# Side-chain replacements in a minibinder against YgaV

The starting design is a 67-residue helical minibinder that rests against its target through its first and third helices and an N-terminal loop. The target is YgaV, a putative HTH-type transcriptional regulator from Pseudomonadota.

Target sequence: MTSSCCAPAALPAAAIDTDDLAALCKAIGHPARLQLLRHLIKHGDCYFGSLADVLPLAASTISKHVSILKEAGLIEGSSDVQRVCYCVRPERLAQLKAMIGAL

Starting design: SEENEVDWDNVSDEELIEALKQAKKILEENSPSEADEIYKELKEETKDSKLGKLFVELFKVLIELFS

A model of the two together, with the target as the first chain:
């Protein structure tokens, strides 16, 4: 029904923050989280479905990985009954890539 | 599978940034297919090194983000 279940609202980052860059790398520097993030990036739109189809992990473990990526600002989504969707935040991903590029 | 995770709690920001700079340089100097081969070689060469595992993971992150 809706074309997008996730609403990007963040403004672009102003400057490179090495603490922020380090935290982002730590958030995605786990095989499961990198696989999840890569899947959402390649999907292109919000992913409507179970993350258990992406990661062969218990639901509680997947939830923990999702929370880590959300806290880093890299993904958005809801897992409640009415809105099960996940998508990457493109402005945050662009910010990460820009910081890496400026190194 | 259930391989060793990088121990990020014991990595300083300075160490991480320096490793990231080195990984970036290698990625810039090589094609995507060459980068994948380098990753496989580094993963095998550094499987017993904490600092090496850090570098390999960061290198993989860069490959996935920029490929």
């Amino acid at each position: 029904m809706t074309s997008s279940c996730c609403a990007p609202a963040a403004l672009p980052a102003a400057a490179i923050d090495t603490d922020d860059l380090a935290a982002l790398c730590k958030a995605i520097g786990h095989p499961a989280r990198l696989q999840l993030l890569r899947h959402l990036i390649k999907h292109g739109d919000c992913y409507f479905g179970s993350l258990a189809d992406v990661l062969p992990l218990a639901a509680s473990t997947i939830s923990k990985h999702v929370s880590i990526l959300k806290e880093a600002g890299l993904i958005e989504g809801s897992s409640d009954v009415q809105r099960v969707c996940y998508c990457v935040r493109p402005e945050r991903l662009a910010q990460l890539k820009a910081m890496i590029g400026a190194l | 599978s259930e391989e060793n995770e990088v121990d990020w709690d014991n990595v300083s920001d300075e160490e991480l940034i320096e490793a990231l700079k080195q990984a970036k340089k290698i990625l810039e100097e090589n094609s995507p297919s060459e980068a994948d081969e380098i990753y496989k070689e580094l993963k095998e060469e550094t499987k017993d090194s904490k600092l090496g595992k850090l570098f390999v993971e960061l290198f993989k992150v860069l490959i996935e983000l920029f490929s």

All structures and binding changes here are computed, and none is confirmed by experiment. Each step alters the best design so far, called the incumbent, and is compared with it. Replacements always refer to binder residues.

## Step 1: p.Phe66Met

Problem. Phe66, in helix 3, rests on the target's Lys97 and Ile100. I can only afford variants predicted to bind better. Does p.Phe66Met qualify?

Solution. It doesn't; predicted binding goes down. Methionine reaches the same residues, but the binder's Glu57 loses touch with target Gly29. A flexible chain probably fills this spot less well than a flat ring.

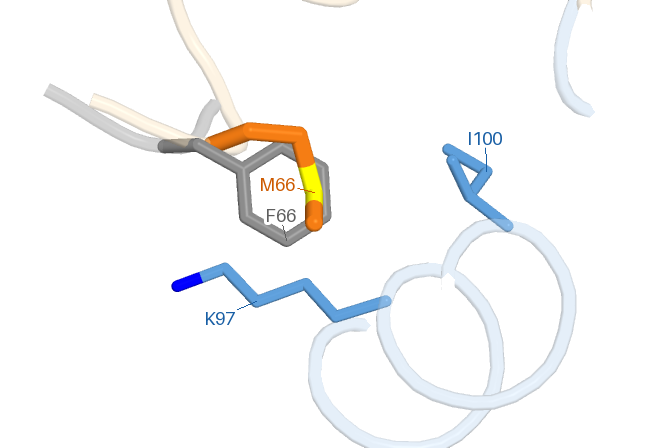
p.Phe66Met beside target Lys97 and Ile100, with the old side chain gray, the new one orange and target residues blue. These views use one predicted model apiece and draw its polar contacts as dashes; the text follows the consensus of the predictions, so the two can differ.

## Step 2: p.Lys24Leu

Problem. Lys24, in helix 1, hydrogen-bonds to the target backbone at Ile100 and Gly101 and leans on Gly101. Does p.Lys24Leu reduce affinity?

Solution. Yes, predicted affinity falls sharply, and the binder can no longer be placed reliably. Lysine's positive tip likely caps exposed carbonyls where the target's last helix ends, which leucine cannot do.

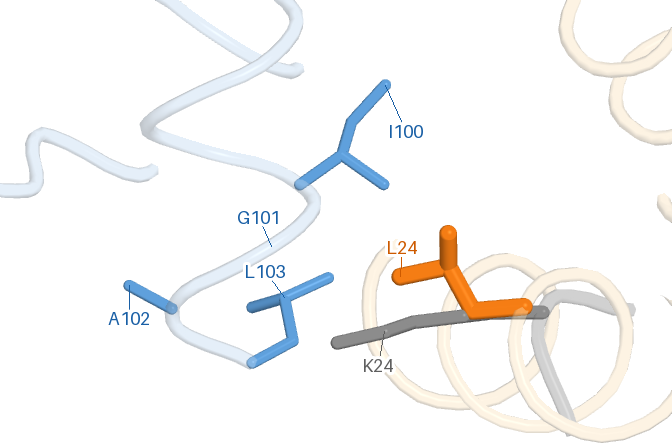
p.Lys24Leu with target Ile100, Gly101, Ala102 and Leu103.

## Step 3: p.Asp13Asn

Problem. Asp13, in helix 1, touches target Ala22, forms a salt bridge with Lys26 and lies near Asp19. What does p.Asp13Asn do to the strength of the complex?

Solution. It strengthens the modelled complex greatly. Asparagine gives up the salt bridge, keeps Ala22 and hydrogen-bonds to Asp19. Turning repulsion between like charges into a hydrogen bond apparently outweighs the loss. Asn13 joins the incumbent.

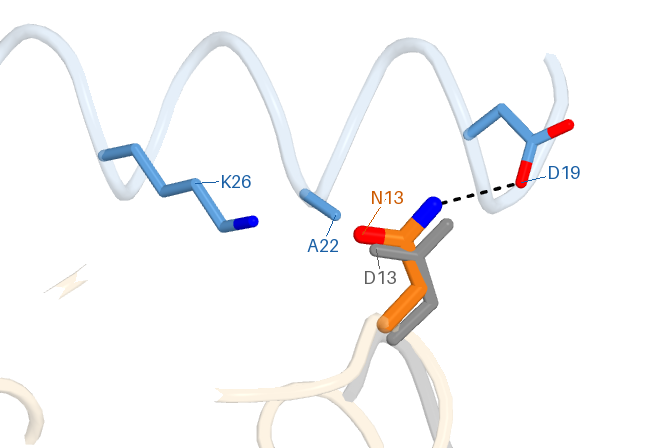
p.Asp13Asn with target Asp19, Ala22 and Lys26.

## Step 4: p.Glu64His

Problem. Glu64, in helix 3, touches target Leu34 and forms a salt bridge with Arg38. Explain whether p.Glu64His gains or loses affinity.

Solution. It loses predicted affinity. Histidine touches both residues, but the salt bridge is gone, suggesting that Arg38 favors a negative partner over contact alone.

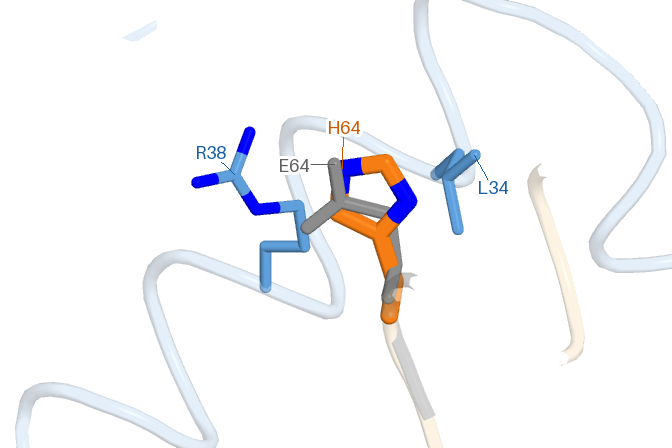
p.Glu64His with target Leu34 and Arg38.

## Step 5: p.Val61Ala

Problem. Val61, in helix 3, sits against target Ile28 and Leu34. My budget covers only predicted improvements. Does p.Val61Ala qualify?

Solution. It doesn't; predicted binding drops steeply. Alanine still reaches both residues, but the binder's Leu65 loses target Leu96. The smaller side chain probably underfills this hydrophobic patch and lets the helix shift.

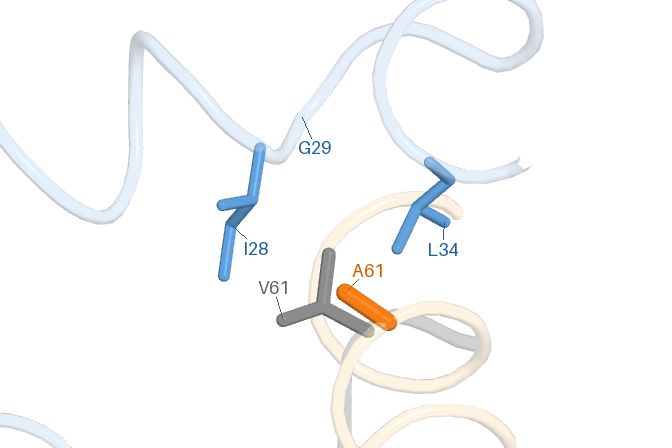
p.Val61Ala with target Ile28, Gly29 and Leu34.

## Step 6: p.Lys24Glu

Problem. The incumbent's Lys24 hydrogen-bonds to the target backbone at Ile100, Gly101 and Leu103, and lies against Ile100 and Gly101. Does p.Lys24Glu reduce affinity?

Solution. Yes, computed affinity decreases greatly. Glutamate retains only a touch on Ile100, and contacts shift along both binder helices. Like leucine, it cannot donate hydrogen bonds to the carbonyls, and its charge probably repels them.

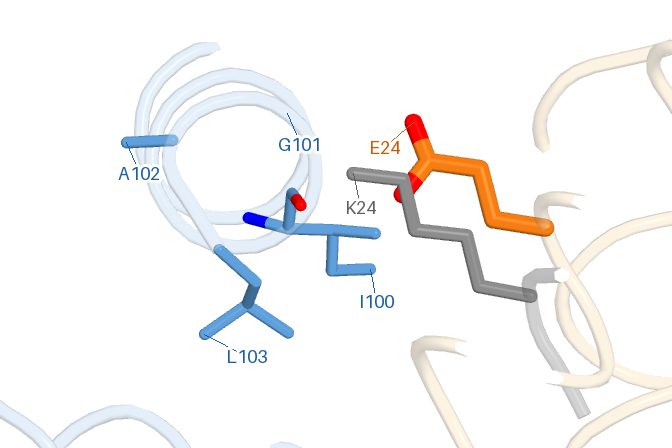
p.Lys24Glu with target Ile100, Gly101, Ala102 and Leu103.

## Step 7: p.Leu16Thr

Problem. Leu16, in helix 1, contacts target Ala22, Cys25 and Lys26. What does p.Leu16Thr do to the strength of the complex?

Solution. It is predicted to strengthen it. Threonine keeps Ala22 and Cys25 but releases Lys26, while the binder's Trp8 now reaches Cys25 and its Ile17 reaches Ala22. The shorter side chain may let these neighbors settle closer. Thr16 is carried forward.

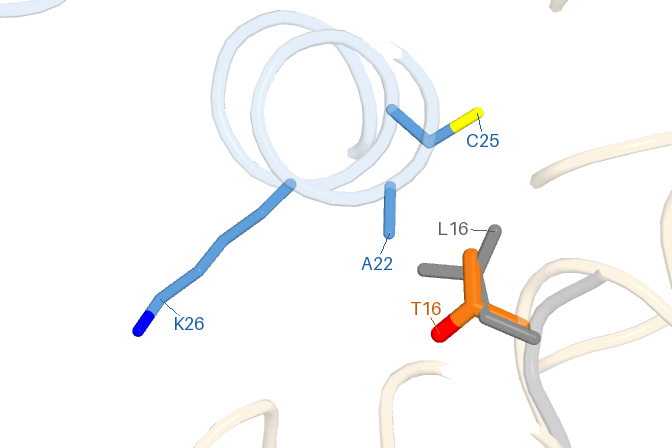
p.Leu16Thr with target Ala22, Cys25 and Lys26.

## Step 8: p.Val61Ala with Thr16 present

Problem. Val61 still meets target Ile28 and Leu34. Explain whether p.Val61Ala gains or loses affinity against this incumbent.

Solution. It loses predicted affinity, though less severely than before. Alanine keeps both contacts and the binder's Glu57 picks up target Pro31, but Leu65 again parts from target Leu96. Valine's bulk seems to matter in both backgrounds.

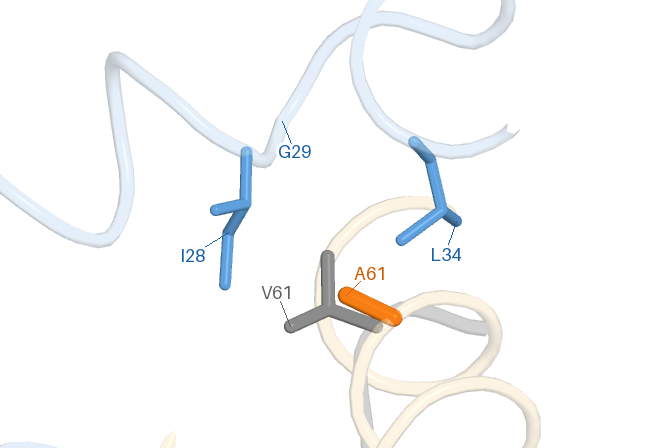
p.Val61Ala in the Thr16 background, with target Ile28, Gly29 and Leu34.

## Step 9: p.Phe66Trp

Problem. Phe66 still lies on target Lys97 and Ile100. I can fund only variants expected to bind better. Does p.Phe66Trp qualify?

Solution. It doesn't; expected binding goes down. Tryptophan keeps both partners and the binder's Ser67 gains a hydrogen bond to target Arg38, but Leu65 loses target Leu96. Together with methionine, this suggests that the site suits phenylalanine's particular size and shape.

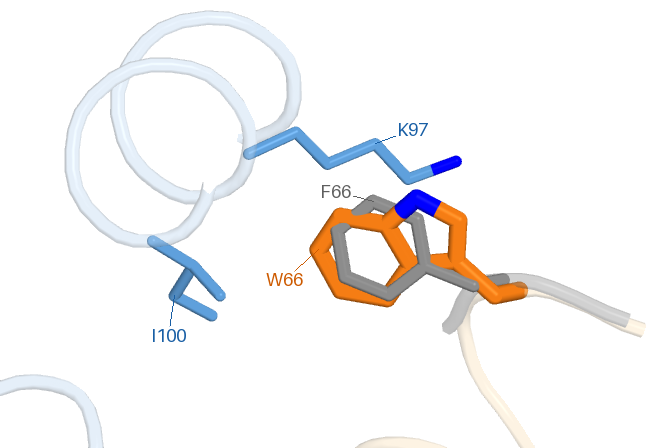
p.Phe66Trp with target Lys97 and Ile100.

## Step 10: p.Lys21Leu

Problem. Lys21, in helix 1, touches the target's terminal Leu103. Does p.Lys21Leu reduce affinity?

Solution. No, predicted affinity seems steady, and the incumbent stays. Leucine makes the same contact, so neither the charge nor added hydrophobicity appears to matter much here.

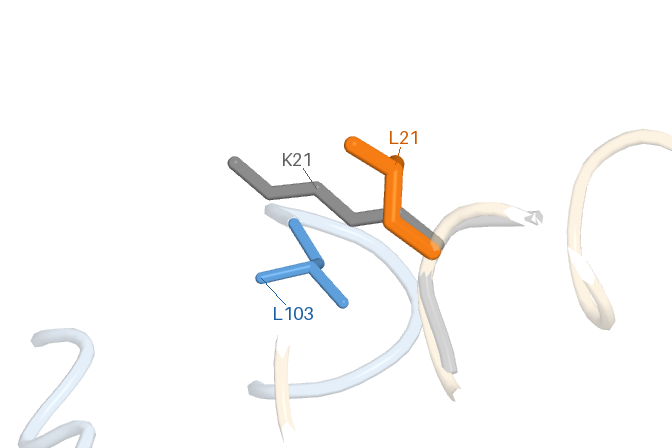
p.Lys21Leu with target Leu103.

## Step 11: p.Leu20Lys + p.Lys24Arg

Problem. In helix 1, Leu20 nestles against target Leu21, Cys25 and Leu103, while Lys24 bonds to the backbone of Ile100, Gly101 and Leu103. What does p.Leu20Lys + p.Lys24Arg do to the strength of the complex?

Solution. It weakens the predicted complex greatly, leaving no dependable binding arrangement. Lys20 would bring charge into a hydrophobic patch, and Arg24 may fit the helix end poorly. Their effects cannot be separated.

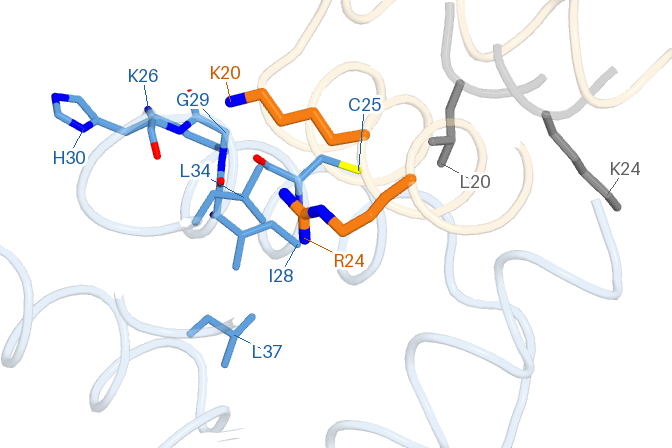
p.Leu20Lys + p.Lys24Arg overlaid on the incumbent's pose, with target residues including Cys25, Ile28, Leu34 and Leu37.

## Step 12: p.Trp8Asn

Problem. Trp8, in the N-terminal loop, covers target Cys25, Lys26 and Gly29 and hydrogen-bonds to the Gly29 backbone. Explain whether p.Trp8Asn gains or loses affinity.

Solution. It loses a great deal of predicted affinity. Asparagine bonds to the backbone of Lys26 and Gly29, and the loop finds new contacts, including target Arg33 and His65. However, both position 8 and the binder's Thr16 lose Cys25, and other helix contacts go too. Extra hydrogen bonds apparently cannot replace the broad ring.

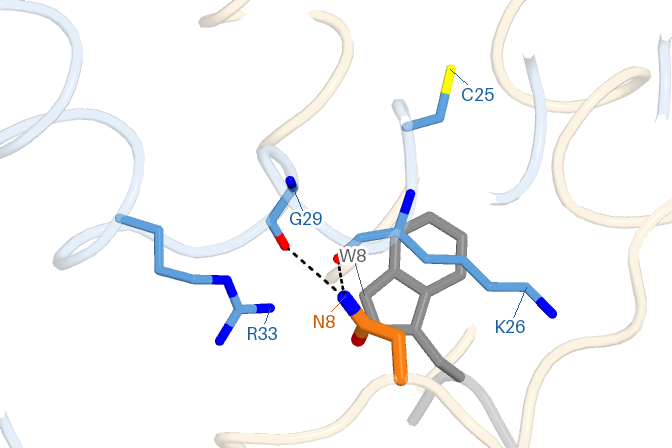
p.Trp8Asn with target Cys25, Lys26, Gly29 and Arg33.

## Step 13: p.Ser67Trp

Problem. Ser67, the binder's last residue, only grazes target Arg38. I have money only for predicted gains in binding. Does p.Ser67Trp qualify?

Solution. It doesn't; predicted binding declines. Tryptophan finds no lasting partner. The binder's Leu65 moves onto target Ile28, Leu34 and Arg38, losing Leu96 and its backbone hydrogen bond to Lys97. The added bulk may unseat the end of helix 3.

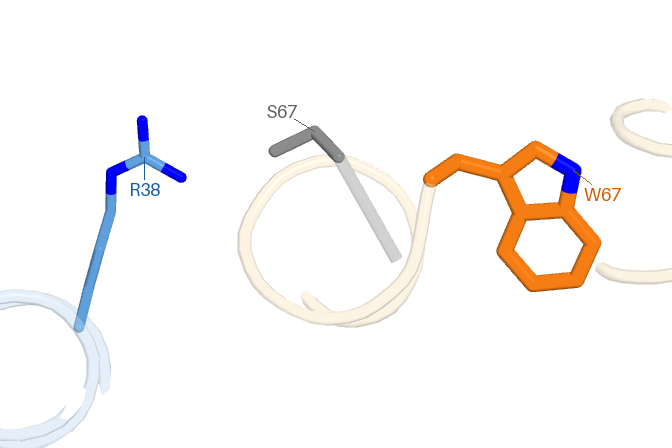
p.Ser67Trp with target Arg38.

## Step 14: p.Lys21Ala

Problem. The incumbent retains Lys21 against target Leu103. Does p.Lys21Ala reduce affinity?

Solution. No, modelled affinity is about the same, and Lys21 stays. Alanine only brushes Leu103. Since leucine is also neutral in effect here, this contact probably contributes little.

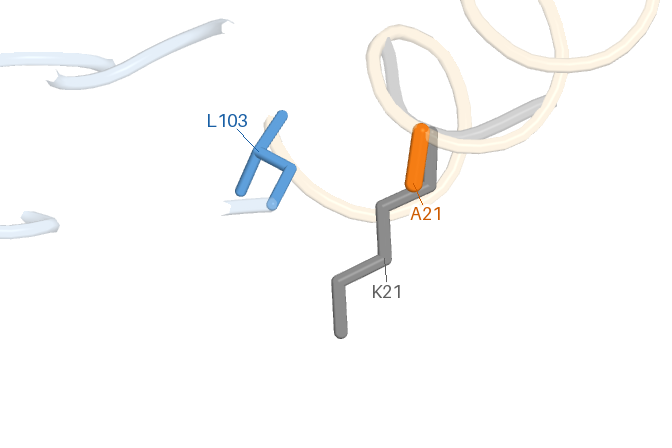
p.Lys21Ala with target Leu103.

## Step 15: p.Glu2Pro + p.Glu29Gln

Problem. Neither Glu2, in the N-terminal loop, nor Glu29, in helix 1, touches the target consistently. What does p.Glu2Pro + p.Glu29Gln do to the strength of the complex?

Solution. It strengthens the computed complex, and both replacements enter the incumbent. Neither new residue makes a steady contact, so the contacts do not explain the gain. Reduced negative charge or a stiffer loop might contribute, but neither replacement can be credited alone.

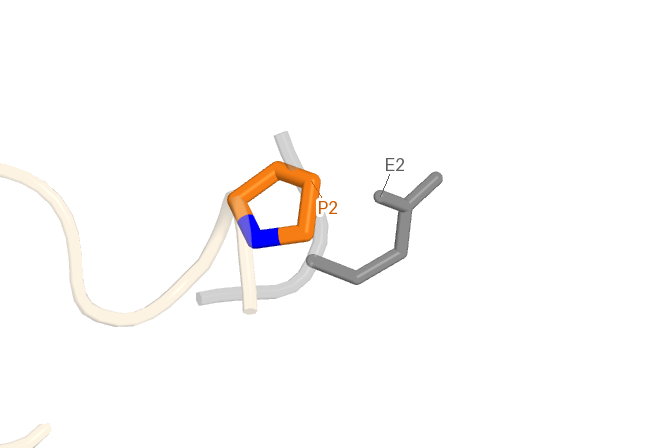
p.Glu2Pro, with no target residue near enough to be drawn.

## Step 16: p.Ile17Arg

Problem. Ile17, in helix 1, fits against target Thr18, Leu21 and Ala22. Explain whether p.Ile17Arg gains or loses affinity.

Solution. It loses predicted affinity by a wide margin. Arginine abandons those residues and touches Leu103 instead. A long, charged side chain probably cannot settle on this largely nonpolar surface.

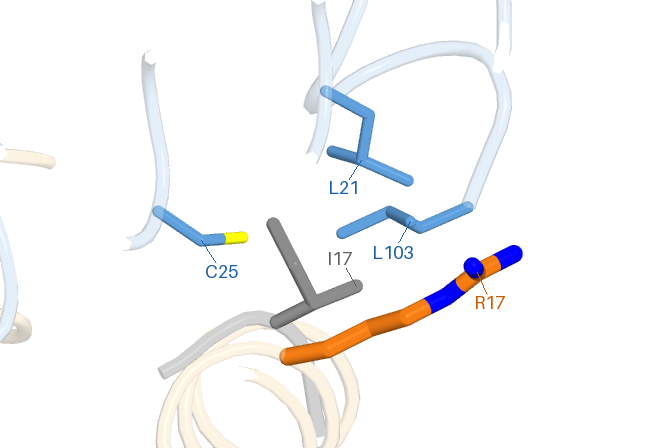
p.Ile17Arg with target Leu21, Cys25 and Leu103, the earlier binder overlaid on the new pose.

## The resulting design

The best design overall carries p.Glu2Pro + p.Asp13Asn + p.Leu16Thr + p.Glu29Gln. It is predicted to bind far better than the starting design, with a confidently modelled interface.

Final sequence: SPENEVDWDNVSNEETIEALKQAKKILEQNSPSEADEIYKELKEETKDSKLGKLFVELFKVLIELFS

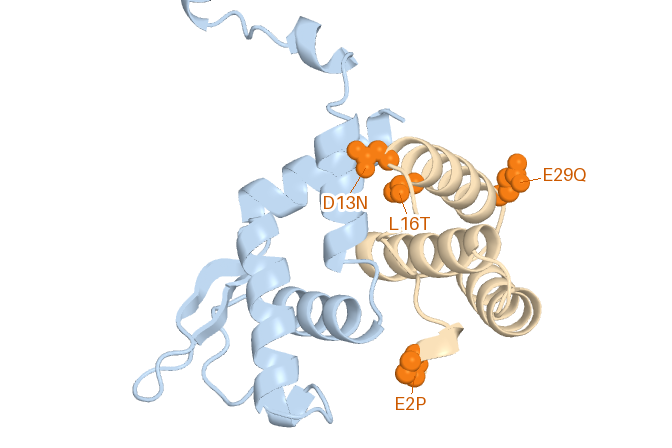
The whole final complex, with the target pale blue, the binder pale orange and the side chains changed from the start shown as orange spheres.

## What the target asks of a binder

The predictions favor well-fitted hydrophobic side chains at the heart of the interface: Trp8 over target Cys25 to Gly29, Ile17 against Leu21 and Ala22, Val61 against Ile28 and Leu34, and Phe66 against Lys97 and Ile100. Binder Leu20 belongs to this surface too, though it is never tested alone. Position 16 does better with compact threonine than with leucine.

The favored polar residues match their partners: Lys24 donates hydrogen bonds to the target's C-terminal backbone, neutral Asn13 bonds to target Asp19, and acidic Glu64 pairs with target Arg38. Binder position 21 tolerates lysine, leucine or alanine.

The predictions argue against negative charge at 13 or 24, leucine at 24, arginine at 17, shrinking 8 or 61, and tryptophan at 66 or 67. They also favor keeping binder Leu65 seated on target Leu96, a contact lost in several variants with weaker predicted binding.